Researcher: The target is a bacterial radical SAM family protein, possibly a single domain of it, with this sequence: MAFVCTHNACRSQIAEAWANKYASEGIRAVSAGTHPDEMVDPGAVRIMRSNHGIDLSGKHPKRLDEVGGIDVLVTMGCGVACPYVPGALLVEWDIPDPMGGSDEAYDEVIELIRSKVKVLIIELGCRCEIFRRASPL

The starting binder is a nanobody: QVQLVETGGGLVQPGGSLRLSCTASGFTGEIYLMTWYRQAPGKQRELVAVIFSLLGEINYTDSVRGRFTISRDNTKNMVYLQMNSLKPEDTAVYYCNVGLTRSWGQGTQVTVSS

Predicted structure:
Amino acid sequence: MAFVCTHNACRSQIAEAWANKYASEGIRAVSAGTHPDEMVDPGAVRIMRSNHGIDLSGKHPKRLDEVGGIDVLVTMGCGVACPYVPGALLVEWDIPDPMGGSDEAYDEVIELIRSKVKVLIIELGCRCEIFRRASPL
Amino acid sequence: QVQLVETGGGLVQPGGSLRLSCTASGFTGEIYLMTWYRQAPGKQRELVAVIFSLLGEINYTDSVRGRFTISRDNTKNMVYLQMNSLKPEDTAVYYCNVGLTRSWGQGTQVTVSS
């Protein structure tokens, strides 16, 4: 699955990190931006490290065409610039951008993304189970 | 404890319509998917329709696609199955399920006969 926001510096990087933490075998999470920044947002790096023990400092913002094999596309605030991937399931999340905000604003967004990612991973696991039992659904 | 109550079944002529309802209670945690299954006499239970809540995906078995519509009331733990253009082969006991729980309700009988 791919998480996409505008810059791939905050929201989608956070989502990728949570998805890789919770993913079961057979689920690969990547992230991209429609207009990538040069670096991951320092606020996102700080709060993910301090509150959740997750290091984003080695990550880099990237374009969607640098990632492949997308079956599920999750967008979070790319607006009319949101990409289209033929054959992929499209999931649209309304996630506020915490950039320039307080530490509380970052943590609220981080927890919102964590909660949504956990449910998404569970739904994907259930979907795989249903299609495995009842192919060709 | 998960409790599932199916309603809305009945006897209907071919080409008719029915709307099934499912009330779900006793859940702890988030509800991910809602499904309808059916079981005809002497057959195994088969999937009819599914909603994946967060993915937003809706899917149907081929024999009902275009005739049945699954829907959900997000403010209530309810799921519906609108069945149009009913055929005799749709005759079965219909069951809803939430998640992949192993608990089942009593189901609701749908009988389509001329």
């Amino acid at each position: 699955m791919a998480f996409v926001c505008t810059h791939n510096a905050c929201r989608s990087q956070i989502a990728e990190a949570w998805a890789n933490k919770y993913a079961s075998e057979g689920i690969r999470a990547v992230s991209a931006g429609t207009h990538p920044d040069e670096m991951v947002d320092p606020g996102a790096v700080r709060i993910m490290r301090s509150n959740h023990g997750i290091d984003l400092s080695g990550k880099h913002p990237k374009r969607l065409d640098e990632v492949g094999g997308i079956d599920v596309l999750v967008t979070m605030g790319c607006g009319v610039a949101c990409p289209y991937v033929p054959g992929a399931l499209l999931v649209e999340w309304d996630i506020p951008d915490p950039m320039g905000g307080s530490d509380e604003a970052y943590d609220e967004v981080i927890e919102l993304i964590r909660s949504k990612v956990k449910v998404l991973i569970i739904e994907l696991g259930c979907r795989c189970e249903i299609f495995r039992r009842a192919s060709p659904l | 404890q998960v409790q599932l109550v199916e309603t809305g079944g009945g006897l209907v002529q071919p080409g008719g319509s029915l709307r099934l309802s499912c009330t779900a209670s006793g859940f702890t945690g988030e509800i991910y998917l809602m499904t309808w299954y059916r079981q005809a006499p002497g057959k195994q239970r088969e999937l009819v329709a599914v909603i994946f809540s967060l993915l937003g995906e809706i899917n149907y078995t081929d024999s009902v696609r275009g005739r049945f519509t699954i829907s959900r009331d997000n403010t209530k733990n309810m799921v519906y199955l609108q069945m149009n253009s009913l055929k005799p082969e749709d005759t079965a006991v219909y069951y809803c399920n939430v998640g992949l729980t192993r608990s089942w309700g009593q189901g609701t009988q749908v009988t389509v006969s001329s």

How does it sit?

Modeller: It lies mainly along the target's helical stretch from V119 to I130, with numbering sequential along each chain rather than in an antibody scheme. CDR1 and CDR3 rest on the helix, while CDR2 hydrogen-bonds to target E123, forms a salt bridge with R127 and reaches the strand residues V72 and L89. All structures and binding outcomes here are computed, not measured.

Researcher: In the binder's CDR3, L100 touches target C126, E129 and I130. What does L to F at position 100 do?

Modeller: Predicted affinity decreases. The variant has no reliable pose, perhaps because a rigid ring fits this spot less well than leucine.

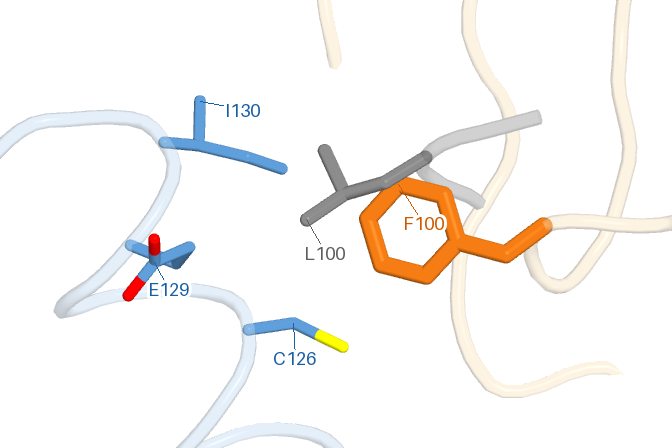
L to F at binder position 100, with the old side chain gray, the new one orange, and target C126, E129 and I130 blue. Here and below, any dashes link polar atoms that lie close in one sampled model; the text follows the consensus of the predictions, so the two can differ.

Researcher: And L to Y at position 33? That CDR1 leucine lies against target C126 and I130.

Modeller: The variant is less likely to bind, by the model, and its placement is uncertain. Tyrosine may need more room than the helix leaves.

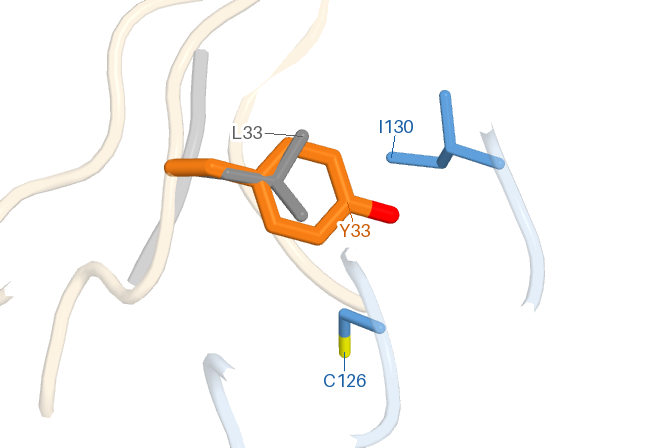
L to Y at position 33, with target C126 and I130.

Researcher: E57 in CDR2 touches target L89 and makes the salt bridge to R127. What about E to Q at position 57?

Modeller: Predicted affinity falls, and no dependable pose emerges. Glutamine keeps the shape but drops the charge, which suggests that the salt bridge matters.

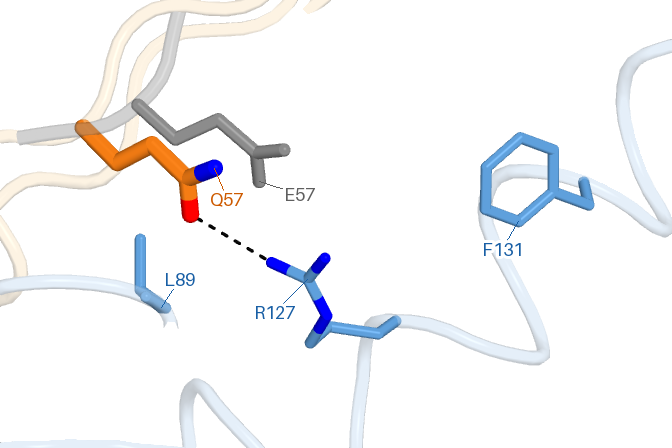
E to Q at position 57, with target L89, R127 and F131.

Researcher: What if that glutamate, beside the same L89 and R127, changes from E to M at position 57?

Modeller: This also lowers predicted affinity and leaves the pose unresolved. Methionine could suit the nonpolar L89, but that apparently cannot replace pairing with the arginine.

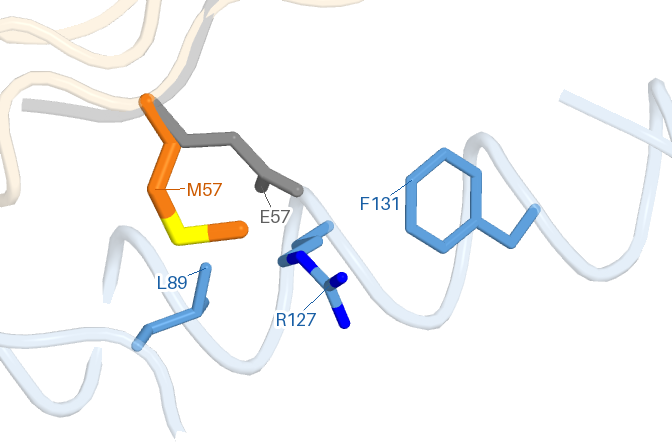
E to M at position 57, laid onto the earlier design's pose, with target L89, R127 and F131.

Researcher: V50 in CDR2 only grazes target I130. How does V to N at position 50 fare?

Modeller: By the model, it is less likely to bind, with no trustworthy placement. So light a contact explains little, though a polar amide may sit poorly beside isoleucine.

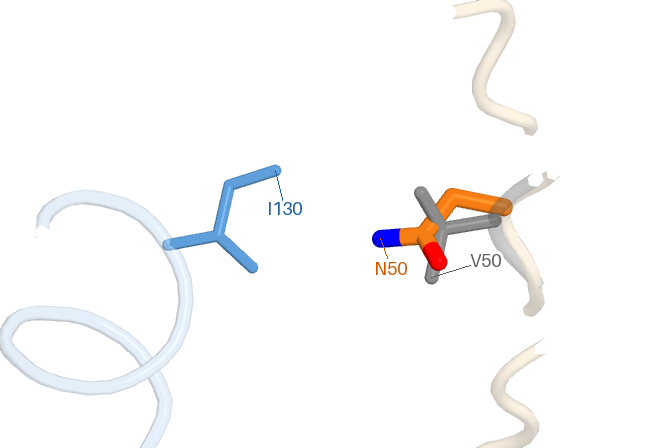
V to N at position 50, laid onto the earlier design's pose, with target I130.

Researcher: Y32 in CDR1 covers target V119, I122 and E123. What happens with Y to D at position 32?

Modeller: Predicted affinity drops, again without a settled pose. Aspartate removes the ring and puts a negative charge near E123, and either could hurt. The starting design remains the running best.

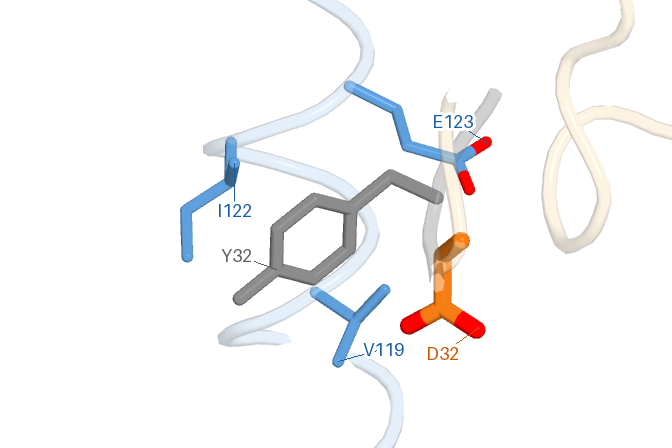
Y to D at position 32, with target V119, I122 and E123.

Researcher: L54 in CDR2 rests on target V119 and L120, with a backbone hydrogen bond to E123. What about L to F at position 54?

Modeller: Predicted affinity increases, and this variant becomes the running best. Phenylalanine keeps those contacts and also reaches target W93 and K116, while the binder's framework L47 now meets I130. The broader ring probably covers this largely nonpolar patch better.

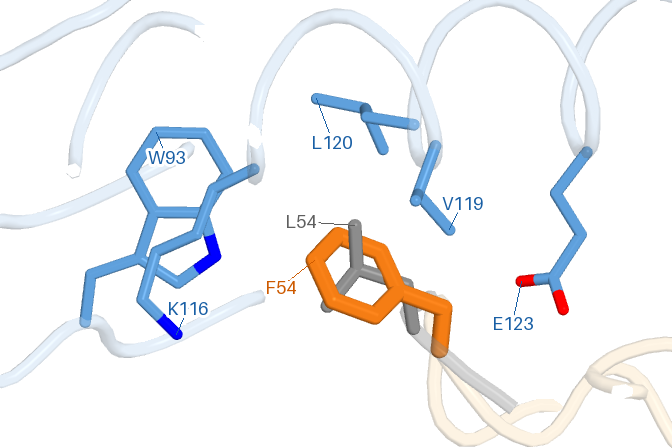
L to F at position 54, with target W93, K116, V119, L120 and E123.

Researcher: In that design, Y32 leans on target V119. What does Y to S at position 32 do?

Modeller: It makes the binder less likely to bind, by the model. Serine touches E123 instead, binder L47 loses target I130, and binder F52 and N59 lose target F131. The tyrosine may help set the nanobody's angle along the helix.

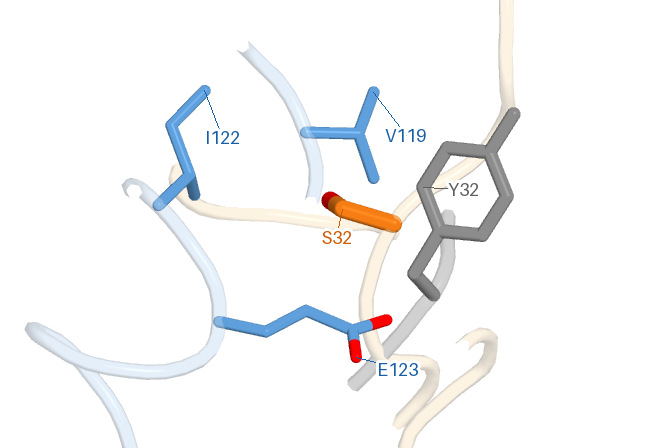
Y to S at position 32, with target V119, I122 and E123.

Researcher: R102 in CDR3 has no persistent contact with the target. And R to E at position 102?

Modeller: Predicted affinity is essentially unchanged, so the running best keeps arginine. Glutamate makes no lasting contact either, which is presumably why reversing the charge matters so little.

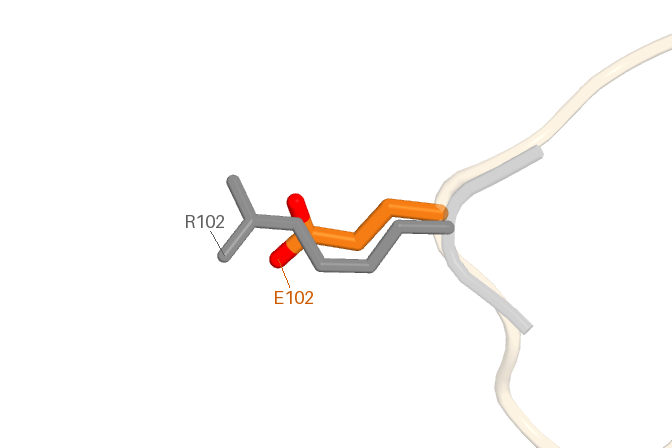
R to E at position 102, with no target residue close enough to draw.

Researcher: L33 still lies against target C126 and I130. What about L to G at position 33?

Modeller: The variant is far more likely to bind, by the model, and becomes the running best, carrying F54 with it. Glycine only brushes E123, but binder L47 gains target F131 and A134, and binder L55 gains R127. Removing the side chain may let the surrounding surface settle closer, or let the loop bend more freely. A residue in contact is not necessarily helping.

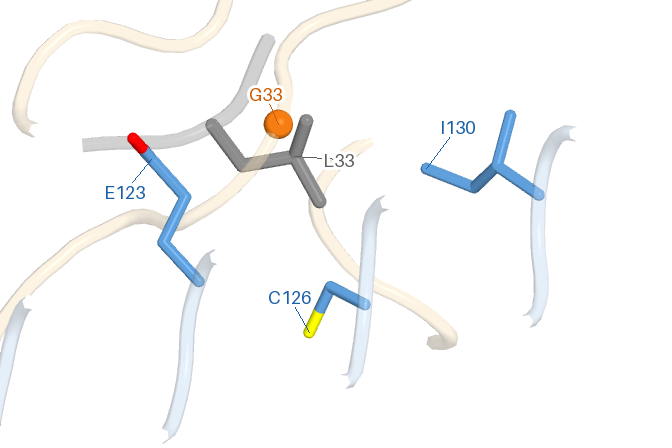
L to G at position 33, with target E123, C126 and I130.

Researcher: With G33 in place, L100 touches target C126 and E129. How does L to F at position 100 fare here?

Modeller: Predicted affinity decreases. The ring leaves C126 and lies on E129, I130 and R133. Binder G33 gains a backbone hydrogen bond to E123, and binder L47 reaches target L137. These additions evidently don't compensate, and leucine may simply fit better beside C126.

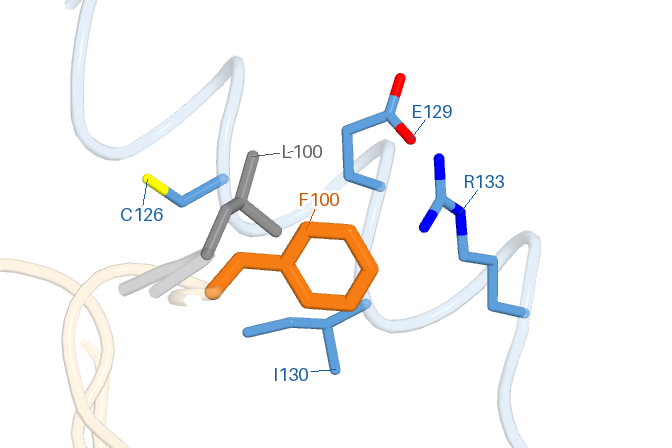
L to F at position 100, with target C126, E129, I130 and R133.

Researcher: In the running best, F54 rests on target V119 and E123 and keeps its backbone bond to E123. What about F to N at position 54?

Modeller: By the model, that variant is less likely to bind. Asparagine retains those contacts and even adds a hydrogen bond to E123. Nonpolar cover beside V119 seems to be worth more than a polar bond that must compete with water.

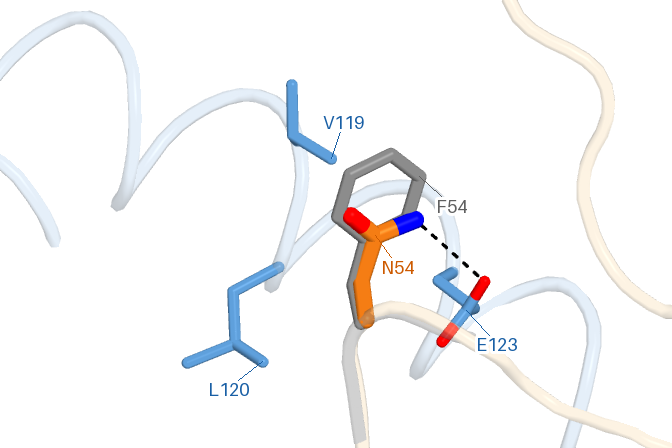
F to N at position 54, with target V119, L120 and E123.

Researcher: Y32 now spans target V119, I122, E123 and C126. What does Y to W at position 32 do?

Modeller: Predicted affinity falls sharply. Tryptophan touches the same residues, so the contacts alone don't explain it. Its larger double ring may fit awkwardly.

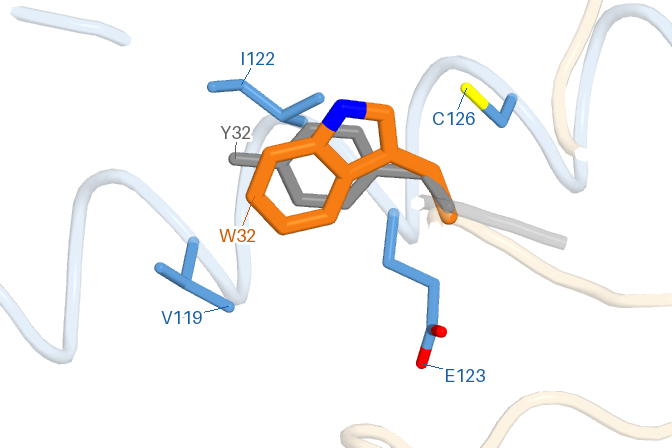
Y to W at position 32, with target V119, I122, E123 and C126.

Researcher: S53 in CDR2 hydrogen-bonds to target E123 through its backbone. And S to Y at position 53?

Modeller: The result is far less likely to bind, by the model. The backbone bond survives, but binder F54 stops packing against E123 and binder L55 loses R127. The added bulk probably displaces the neighbouring part of the loop.

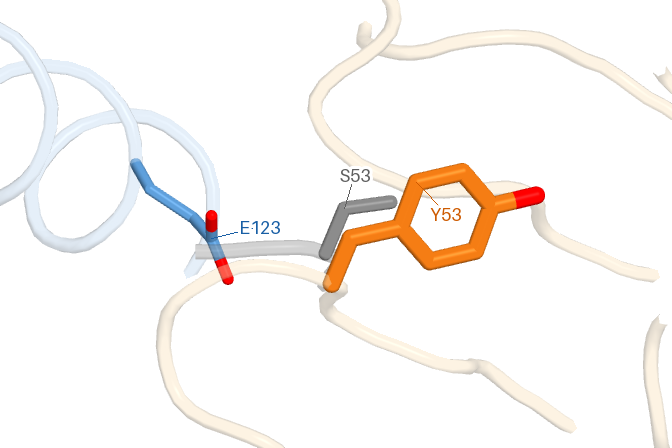
S to Y at position 53, with target E123.

Researcher: Back at Y32, over target V119, I122, E123 and C126, what about Y to A at position 32?

Modeller: There is a large decrease in predicted affinity. Alanine keeps I122 and E123 but loses V119 and C126, although binder E30 picks up V119. Taken with the other mutations here, this suggests that tyrosine's size and shape match the helix surface.

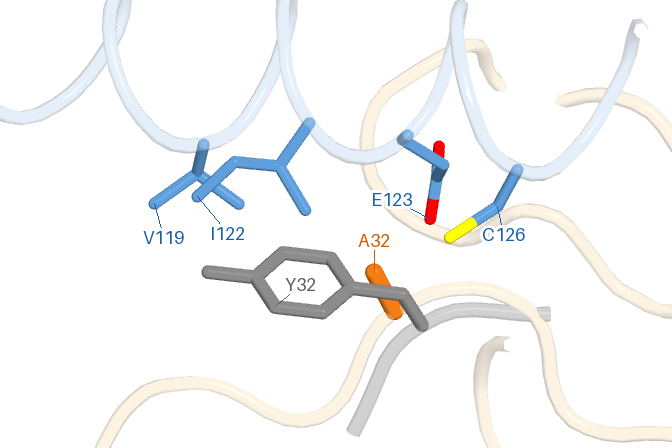
Y to A at position 32, with target V119, I122, E123 and C126.

Researcher: F52 in CDR2 sits among target E123, R127, I130 and F131. What happens with F to Y at position 52?

Modeller: Predicted affinity drops steeply, and the model cannot place the binder with confidence. The only addition is a hydroxyl, which may lack room or a hydrogen-bond partner there.

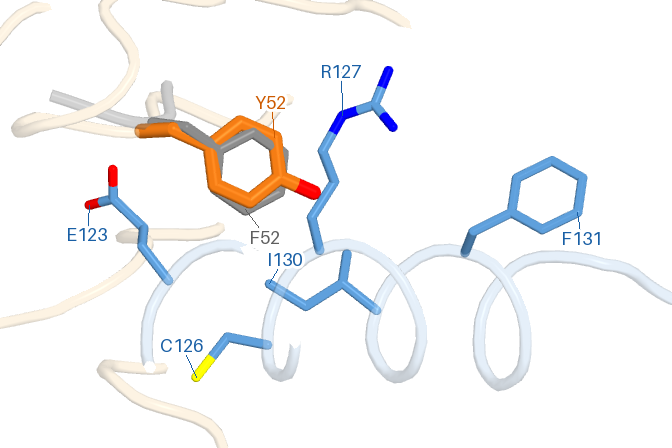
F to Y at position 52, with target E123, C126, R127, I130 and F131.

Researcher: G33 makes only glancing contact with target E123. What about G to N at position 33?

Modeller: The model rates it far less likely to bind. Asparagine touches target I130, as binder L100 now does too. As with leucine and tyrosine, a side chain here may obstruct the closer fit that glycine allows.

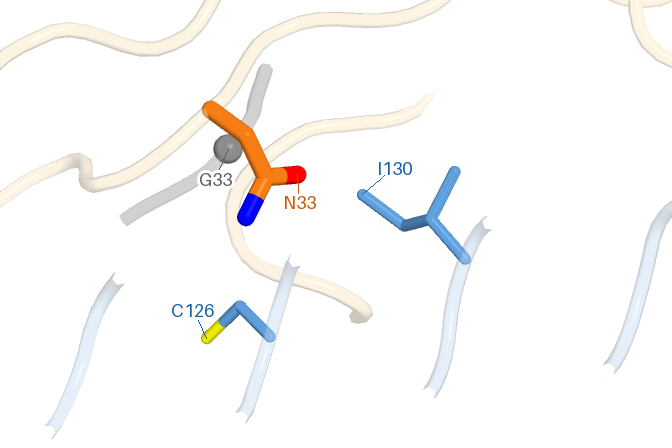
G to N at position 33, with target C126 and I130.

Researcher: Which design is best overall?

Modeller: The one combining L to F at position 54 with L to G at position 33. It has a confidently modelled interface and is far more likely to bind than the start, by the model. Its sequence is: QVQLVETGGGLVQPGGSLRLSCTASGFTGEIYGMTWYRQAPGKQRELVAVIFSFLGEINYTDSVRGRFTISRDNTKNMVYLQMNSLKPEDTAVYYCNVGLTRSWGQGTQVTVSS

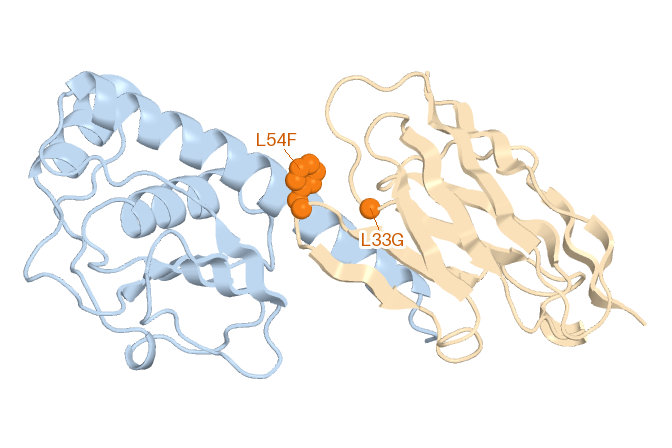
The whole final complex, with the target pale blue, the binder pale orange, and side chains that differ from the start as orange spheres.

Researcher: So what does this target want from a binder?

Modeller: The predictions favor close, mostly nonpolar cover of its helical surface, supported by polar bonds to E123 and R127. On the binder, that means tyrosine at 32, phenylalanine at 52 and 54, leucine at 100, and glutamate at 57 for the salt bridge. They favor glycine at 33 and a small serine at 53, with the backbone of 53 to 55 bonding to target E123. Binder L55 covers the target patch around V72, L120 and L124, while L47, V50 and N59 meet target F131, though of these only position 50 is tested.

The predictions argue against bulk at 33 or 53, larger or smaller replacements at 32, a ring at 100, polar substitutions at 50, 52 or 54, and losing the charge at 57. Extra contacts alone are a poor guide, and the way the whole surface fits appears to matter more.